# Fitting a helical minibinder to cytochrome c556

This site on cytochrome c556 from Pseudomonadota poses a problem of mixed chemistry. Small nonpolar patches lie among lysines and aspartates on a helical surface, so a binder must cover the hydrocarbon while leaving each charge with water or a partner.

Target sequence: MKKLSLLLTSLALLNASYAYAGPIEDQIKYRQSAYSFIGWNTNKIKSQLDKPETFSKEDVIAAANAIAAAANSGLGALYGPGTDQGEGWHKTRLKPEFFQKPEEAKKVAIAFNLEANEFAKVAETGDPVQIKAKFGKLTQSCKACHDSFREKDPK

Starting minibinder: DNISEDGVSPEMFALIERLMNSGDKEDQDLANDIILELLERVTDPADRVRLANLLIILIDIMMSN

Modelled complex:
């Protein structure tokens, strides 16, 4: 039996394992990218709400749908074990408590997902008061996760 | 009905504005909770507009921290 054939079989199994789980660095990069994109769309909505004379219902809906799509994309797959350490585009700010308190982490993640999807529905109404109120709920859900599981500025 | 409020007292608006502008994170969090709670109950259209506008200002304050 050829030793090279056994090595290639073993290497293929290792590669399949890493492809399924994904490298820690890539998980951190992708979630940092996702939250940067969410942040950019959140700021577009805020700018629309700050300047009602230039309000565009369509622009708010587009940004809301972008946030909801990111929320629905399965971001949980980017929080594998060990992703509270290391570097993606920059050093992760995820606290170890995220993995130590899984029920609390799940609760805030579900709340964000719910509020992102609900905001997209309310954006369709075009009602500035309802949109502002629901935007407040959305930003509160973002803050809840950050307050619990994101490191403050570097020491 | 008896779970809704028609409007917001001047004293309540004064409290909200004091909390928003205190520079304290816990006061800003409390102001945020109060505004969102009131928006669920208050029916007076002018007070609802005022609350919604205060909320956007508060979000600005909280995001710059």
């Amino acid at each position: 039996m050829k030793k090279l054939s056994l090595l290639l079989t073993s290497l293929a199994l290792l590669n399949a394992s890493y492809a399924y789980a994904g490298p820690i660095e890539d998980q951190i990069k992708y979630r940092q990218s996702a939250y940067s994109f969410i942040g950019w769309n959140t700021n577009k909505i805020k700018s629309q709400l700050d300047k009602p004379e230039t309000f565009s219902k369509e622009d708010v809906i587009a940004a809301a749908n972008a946030i909801a799509a990111a929320a629905n994309s399965g971001l949980g797959a980017l929080y594998g074990p060990g992703t509270d350490q290391g570097e993606g585009w920059h050093k992760t700010r995820l606290k170890p408590e995220f993995f130590q308190k899984p029920e609390e982490a799940k609760k805030v993640a579900i709340a964000f997902n719910l509020e992102a999807n609900e905001f997209a529905k309310v954006a369709e109404t075009g009602d500035p008061v309802q949109i502002k109120a629901k935007f407040g709920k959305l930003t509160q859900s973002c803050k809840a996760c950050h307050d619990s599981f994101r490191e403050k500025d570097p020491k | 009905d008896n779970i809704s409020e028609d409007g917001v007292s001047p004293e309540m608006f004064a409290l909200i504005e004091r909390l928003m502008n205190s520079g304290d994170k816990e006061d800003q969090d409390l102001a945020n909770d109060i505004i969102l709670e009131l928006l669920e109950r208050v029916t007076d259209p002018a007070d609802r507009v005022r609350l919604a506008n205060l909320l956007i200002i508060l979000i600005d304050i909280m995001m710059s921290n």

All structures and binding outcomes here are computed predictions, not laboratory measurements. Each candidate is made from the best design so far and compared with it. Changed residues belong to the binder, and the partners they touch belong to the target.

## 1. p.Asn32Phe

Asn32, in binder helix 2, only grazes Gln140. With phenylalanine there, predicted affinity rises. The ring lies against Thr139 and Gln140, probably covering surface that the short amide leaves exposed. The change is kept.

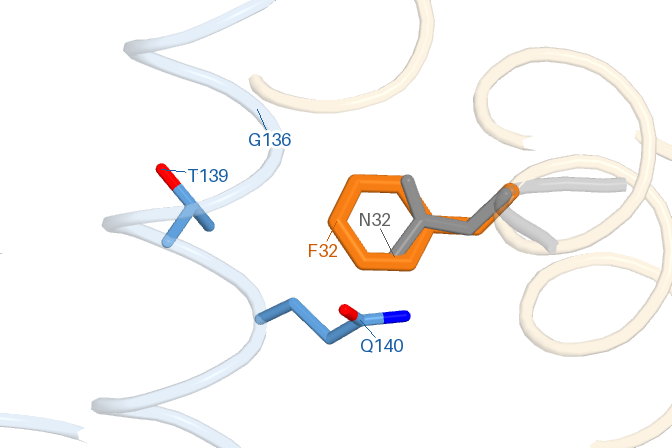
The p.Asn32Phe change, with the old side chain gray, the new one orange, and target Gly136, Thr139 and Gln140 blue. Throughout, dashed lines are the polar contacts of just the one model drawn; only those that persist from model to model count as bonds in the text.

## 2. p.Leu36Met, p.Asn53Asp, p.Ile56Leu

Leu36 in helix 2 rests on Gly136 and Gln140. In helix 3, Asn53 hydrogen-bonds to Lys132, and Ile56 meets Leu49, Asp50 and Lys132. This candidate is predicted to bind worse and is dropped.

Met36 trades Gln140 for Lys137, Asp53 forms a salt bridge with Lys132, and Leu56 trades Asp50 for Lys46. Binder Phe32 also loses Thr139, so altered packing may outweigh the new ion pair.

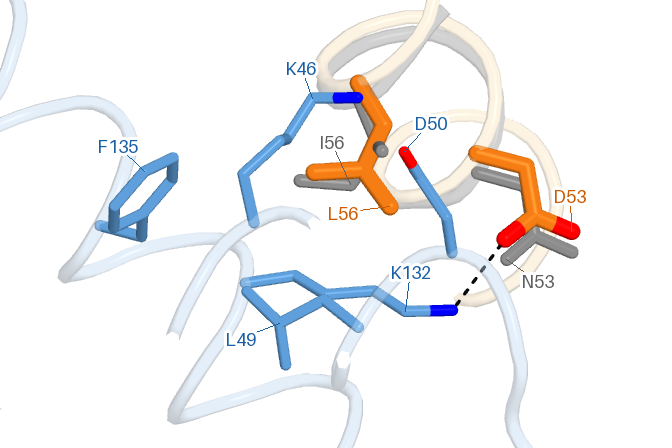
The p.Ile56Leu and p.Asn53Asp changes near target Lys46, Leu49, Asp50 and Lys132.

## 3. p.Ile56Leu

Ile56, lying against Leu49, Asp50 and Lys132, now changes alone. Predicted affinity falls, and isoleucine stays. Leu56 gains packing and a backbone hydrogen bond with Lys46 but leaves Asp50. Elsewhere, binder Glu40 settles against Lys137 while Ala52 loses Val129. In this background, the different branching may shift how the helix sits.

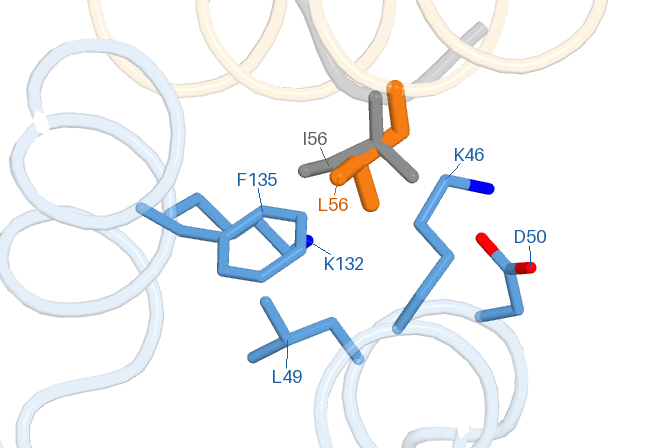
The p.Ile56Leu change among target Lys46, Leu49, Asp50 and Lys132.

## 4. p.Arg48Trp, p.Asn53Asp, p.Met62Glu

Along helix 3, Arg48 brushes Val129, Asn53 hydrogen-bonds to Lys132, and Met62 leans on Lys143. Predicted affinity falls sharply, and the candidate is discarded. No reliable bound arrangement emerges, so contacts cannot show whether bulk or added negative charge is responsible.

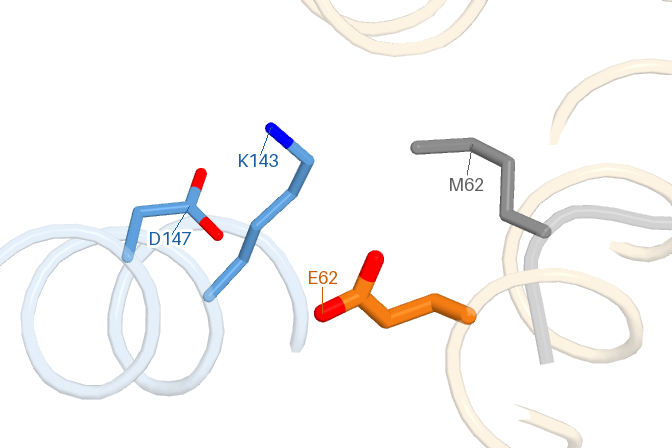
The p.Met62Glu change beside target Lys143 and Asp147.

## 5. p.Phe32Thr, p.Leu36His, p.Ile56Phe

Phe32 covers Thr139 and Gln140, Leu36 covers Gly136 and Gln140, and Ile56 touches Leu49, Asp50 and Lys132. The candidate is predicted to bind far worse and is set aside. Its placement is uncertain, plausibly because several nonpolar contacts are reshaped at once.

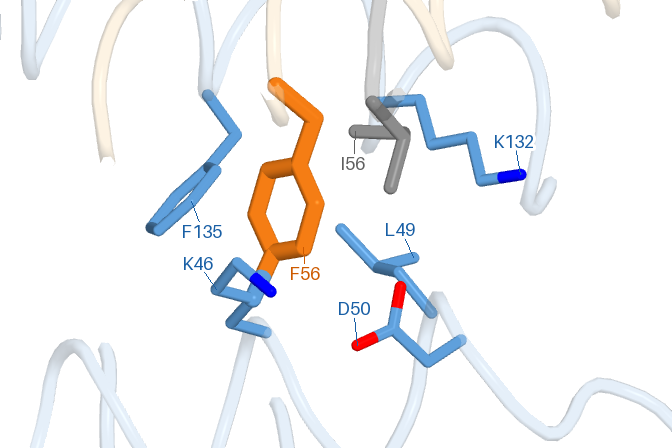
The p.Ile56Phe change near target Leu49, Asp50, Lys132 and Phe135.

## 6. p.Phe32Gln, p.Asn53Asp, p.Leu55Val

Phe32 lies on Thr139 and Gln140, Asn53 hydrogen-bonds to Lys132, and Leu55 in helix 3 sits over Gly136. Predicted affinity rises, and all three changes carry forward.

Gln32 retains Gln140, Asp53 makes a salt bridge with Lys132, and Val55 only skims Lys132 and Gly136. Charge pairing may help, and a shorter residue at 55 may let the helices settle together, but this candidate cannot separate the effects.

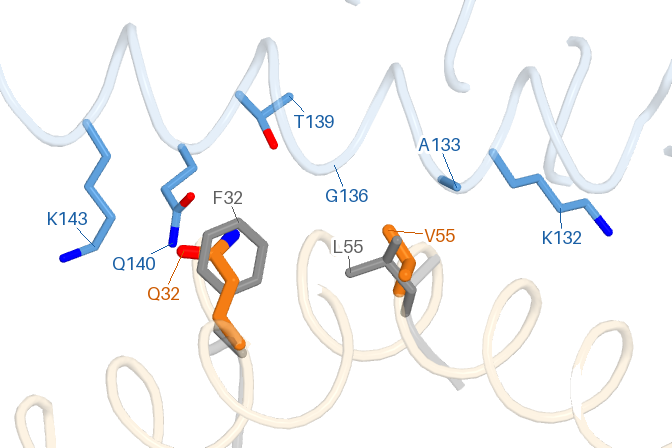
The p.Phe32Gln and p.Leu55Val changes facing target Lys132, Gly136, Thr139 and Gln140.

## 7. p.Leu39Tyr

Leu39 in helix 2 contacts Ala133. Predicted affinity is essentially unchanged, so leucine remains. Tyr39 reaches Val129 as well as Ala133, while binder Val49 replaces Arg48 against Val129. Packing seems to be redistributed with little net benefit.

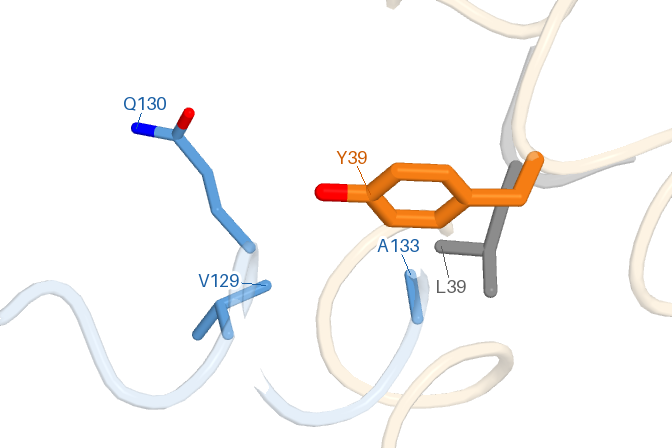
The p.Leu39Tyr change beside target Val129, Gln130 and Ala133.

## 8. p.Gln32Asn, p.Leu36Tyr, p.Val55Trp

Gln32 touches Gln140, Leu36 spans Gly136, Lys137 and Gln140, and Val55 lightly meets Lys132 and Gly136. A steep fall in predicted affinity follows, and nothing is kept. The complex cannot be modelled with confidence. Large aromatic rings may crowd the close approach that target Gly136 allows.

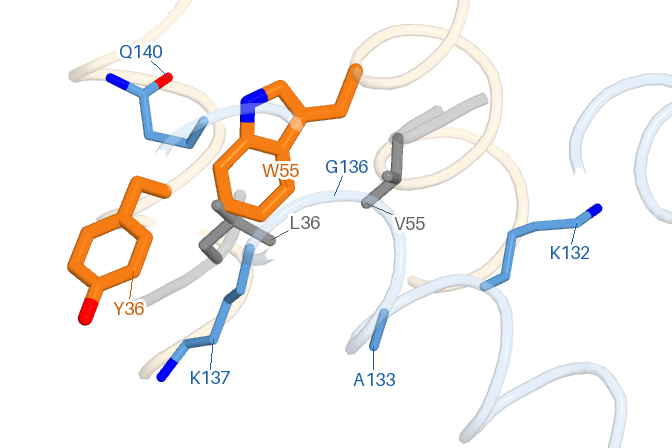
The p.Leu36Tyr and p.Val55Trp changes around target Lys132, Gly136, Lys137 and Gln140.

## 9. p.Ala52Leu, p.Val55Ile, p.Ile59Val

In helix 3, Ala52 nestles against Val129 and Lys132, Val55 grazes Lys132 and Gly136, and Ile59 contacts Lys46, Phe135 and Thr139. Predicted to bind much worse, this candidate is dropped. It has no dependable bound structure, though enlarging 52 and 55 while trimming 59 could spoil the helix's fit.

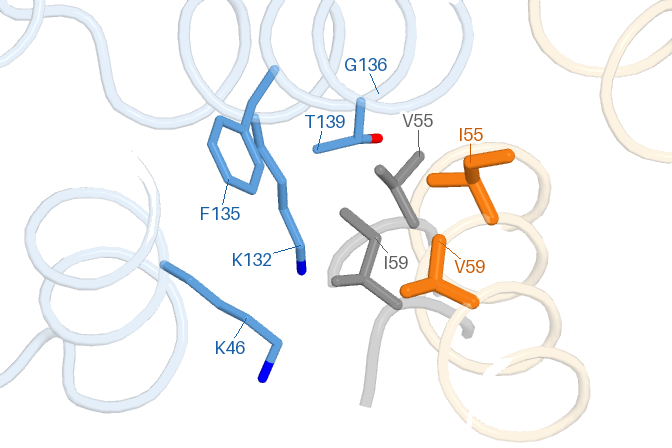
The p.Ile59Val and p.Val55Ile changes near target Lys46, Phe135, Gly136 and Thr139.

## 10. p.Asp33Leu, p.Arg48Val, p.Ile56Glu

Asp33 in helix 2 hydrogen-bonds to Gln140, Arg48 rests on Val129, and Ile56 touches Lys46, Leu49 and Lys132. Predicted affinity falls heavily, and the changes are rejected. The binding geometry is unresolved. Possible costs include losing the hydrogen bond and burying a carboxylate against target Leu49, near Asp50.

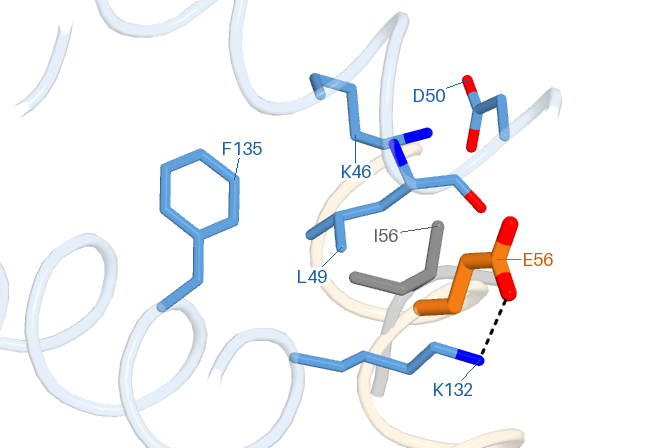
The p.Ile56Glu change among target Lys46, Leu49, Asp50 and Lys132.

## 11. p.Val49Ile, p.Ala52Glu, p.Ile56Val

Val49 in helix 3 just reaches Val129, Ala52 meets Val129 and Lys132, and Ile56 meets Lys46, Leu49 and Lys132. The combination is predicted to bind far worse and is not retained. Its position on the target is doubtful. Glutamate may be too large and polar for alanine's place, and valine may leave a gap at 56.

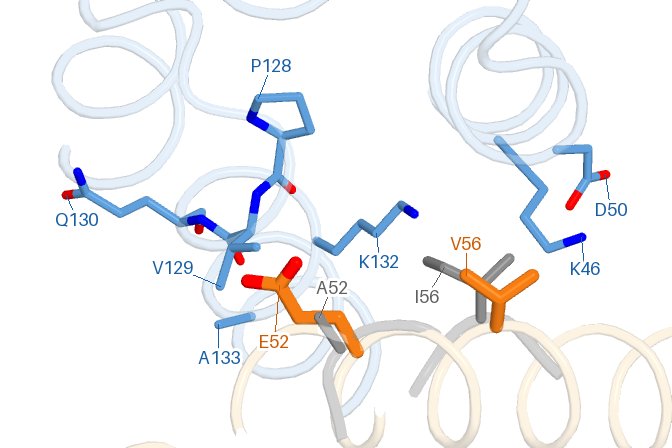
The p.Ile56Val and p.Ala52Glu changes, overlaid on the earlier design's pose, near target Lys46, Val129 and Lys132.

## 12. p.Leu15Tyr, p.Gln32Phe, p.Asp33Glu

Leu15 in helix 1 has no lasting target contact, whereas Gln32 lies against Gln140 and Asp33 hydrogen-bonds to it. Predicted affinity holds about level, and the best design so far stands.

Tyr15 remains uninvolved, and Phe32 covers Gly136, Thr139 and Gln140. However, Glu33 scarcely reaches Gln140, and binder Arg48 leaves Val129. These gains and losses may cancel.

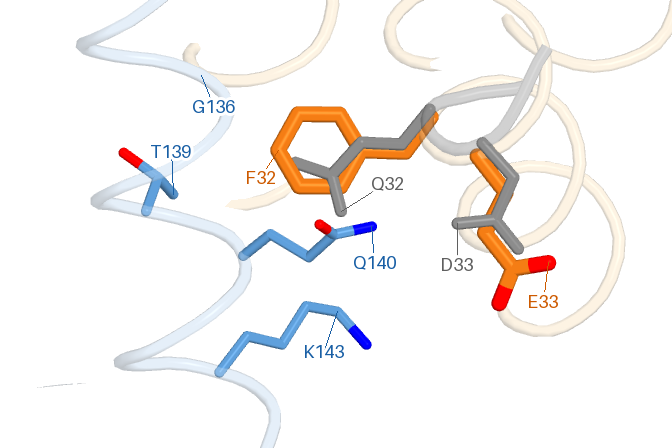
The p.Gln32Phe and p.Asp33Glu changes facing target Gly136, Thr139 and Gln140.

## 13. p.Val55Leu

Val55, in glancing contact with Lys132 and Gly136, reverts to leucine. Predicted affinity falls, so valine stays. Leu55 presses on Ala133 and Gly136, and binder Gln32 gains a hydrogen bond to the Gly136 backbone. These added contacts do not explain the loss, but the isolated reversal suggests that valine contributes to the gain in candidate 6.

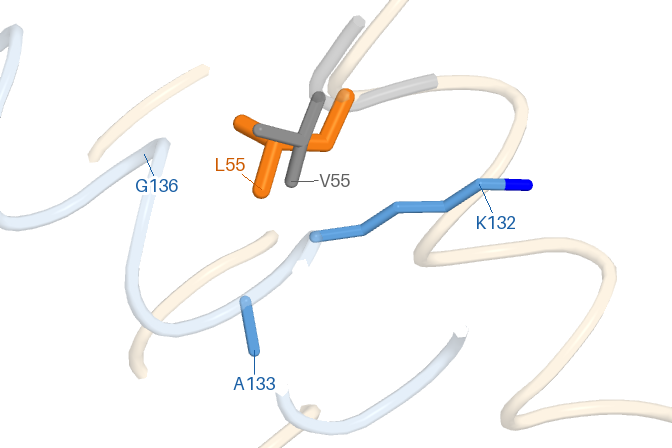
The p.Val55Leu change beside target Lys132, Ala133 and Gly136.

## 14. p.Val55Trp, p.Ile56Gly, p.Ile59Leu

Val55 skims Lys132 and Gly136, Ile56 contacts Lys46, Leu49 and Lys132, and Ile59 contacts Lys46, Phe135 and Thr139. Predicted binding is much worse, and the candidate is abandoned. No trustworthy complex results. Glycine removes a packing side chain and tends to weaken helices, while tryptophan may overfill position 55.

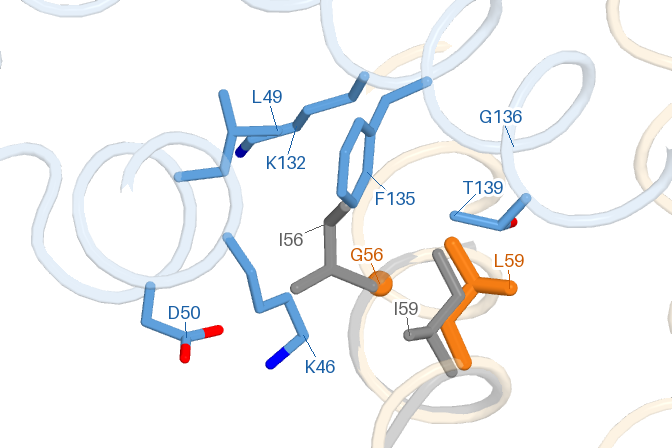
The p.Ile59Leu and p.Ile56Gly changes, overlaid on the earlier design's pose, near target Lys46, Leu49 and Phe135.

## 15. p.Asp29Glu, p.Arg48Glu, p.Asp60Glu

Asp29 in helix 2 pairs with Lys143 near Asp147, Asp60 in helix 3 pairs with Lys46 near Asp50, and Arg48 touches Val129. Predicted affinity falls a long way, and none of the changes is adopted.

The salt bridges, the nearby like charges and the Val129 contact all persist, and Glu29 adds packing against Lys143. The contacts therefore leave this loss unexplained.

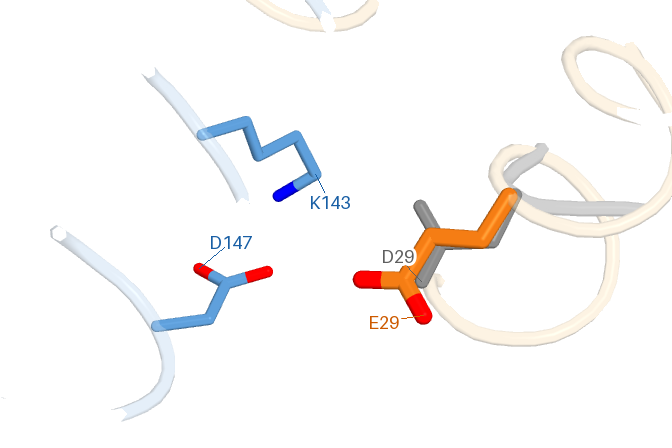
The p.Asp29Glu change beside target Lys143 and Asp147.

## 16. p.Ile56Leu, p.Met62Gln, p.Asn65Gln

Ile56 sits against Lys46, Leu49 and Lys132, Met62 leans on Lys143, and Asn65 in the terminal loop has no persistent partner. This candidate is predicted to bind better, and all three changes are kept.

Leu56 and Gln62 retain their predecessors' partners, and Gln65 stays free, so contacts offer no clear cause. Glutamine may suit the charged surroundings of target Lys143. Since p.Ile56Leu alone lowers predicted affinity in candidate 3, either its effect depends on the background or its companions outweigh it.

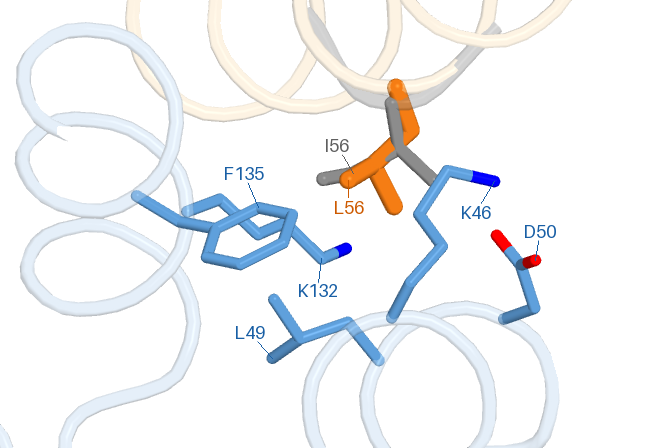
The p.Ile56Leu change facing target Lys46, Leu49, Lys132 and Phe135.

## What the target asks of a binder

Candidate 16 is the best overall, with a confidently modelled interface and far better predicted binding than the start. It carries p.Asn32Gln, p.Asn53Asp, p.Leu55Val, p.Ile56Leu, p.Met62Gln and p.Asn65Gln.

Final sequence: DNISEDGVSPEMFALIERLMNSGDKEDQDLAQDIILELLERVTDPADRVRLADLVLILIDIQMSQ

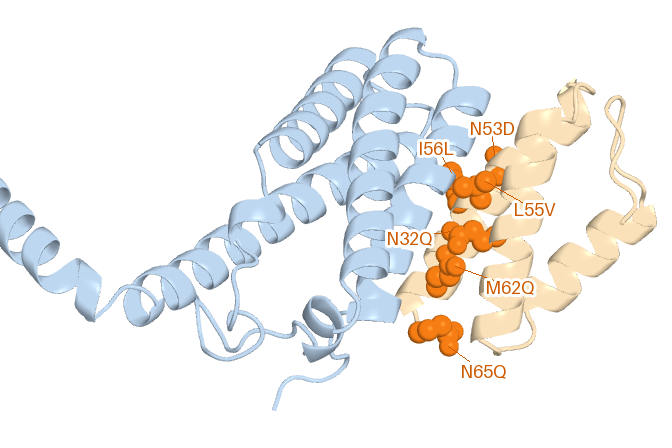
The final complex, with the target pale blue, the binder pale orange, and side chains that differ from the start as orange spheres.

The predictions favor an aliphatic center on binder helices 2 and 3: Leu36 over Gly136, Leu39 on Ala133, small Ala52 against Val129, leucine or isoleucine at 56 against Leu49, and Ile59 on Phe135. Single changes support valine over leucine at 55 and phenylalanine over asparagine at 32, where glutamine also serves in combination.

Around that center, the favored design pairs binder Asp29, Glu40, Asp53 and Asp60 with target Lys143, Lys137, Lys132 and Lys46, respectively. Binder Lys25 answers Asp147, Asp33 hydrogen-bonds to Gln140, and Arg48 and Gln62 rest on Val129 and Lys143.

The predictions disfavor combinations that put aromatic rings at 36, 55 or 56, enlarge 52, shrink or charge 56, or replace Arg48 or Ile59, although grouped changes leave individual blame uncertain. Overall, they favor modest side chains fitted closely within a rim of complementary charges, and additional contacts alone do not ensure higher predicted affinity.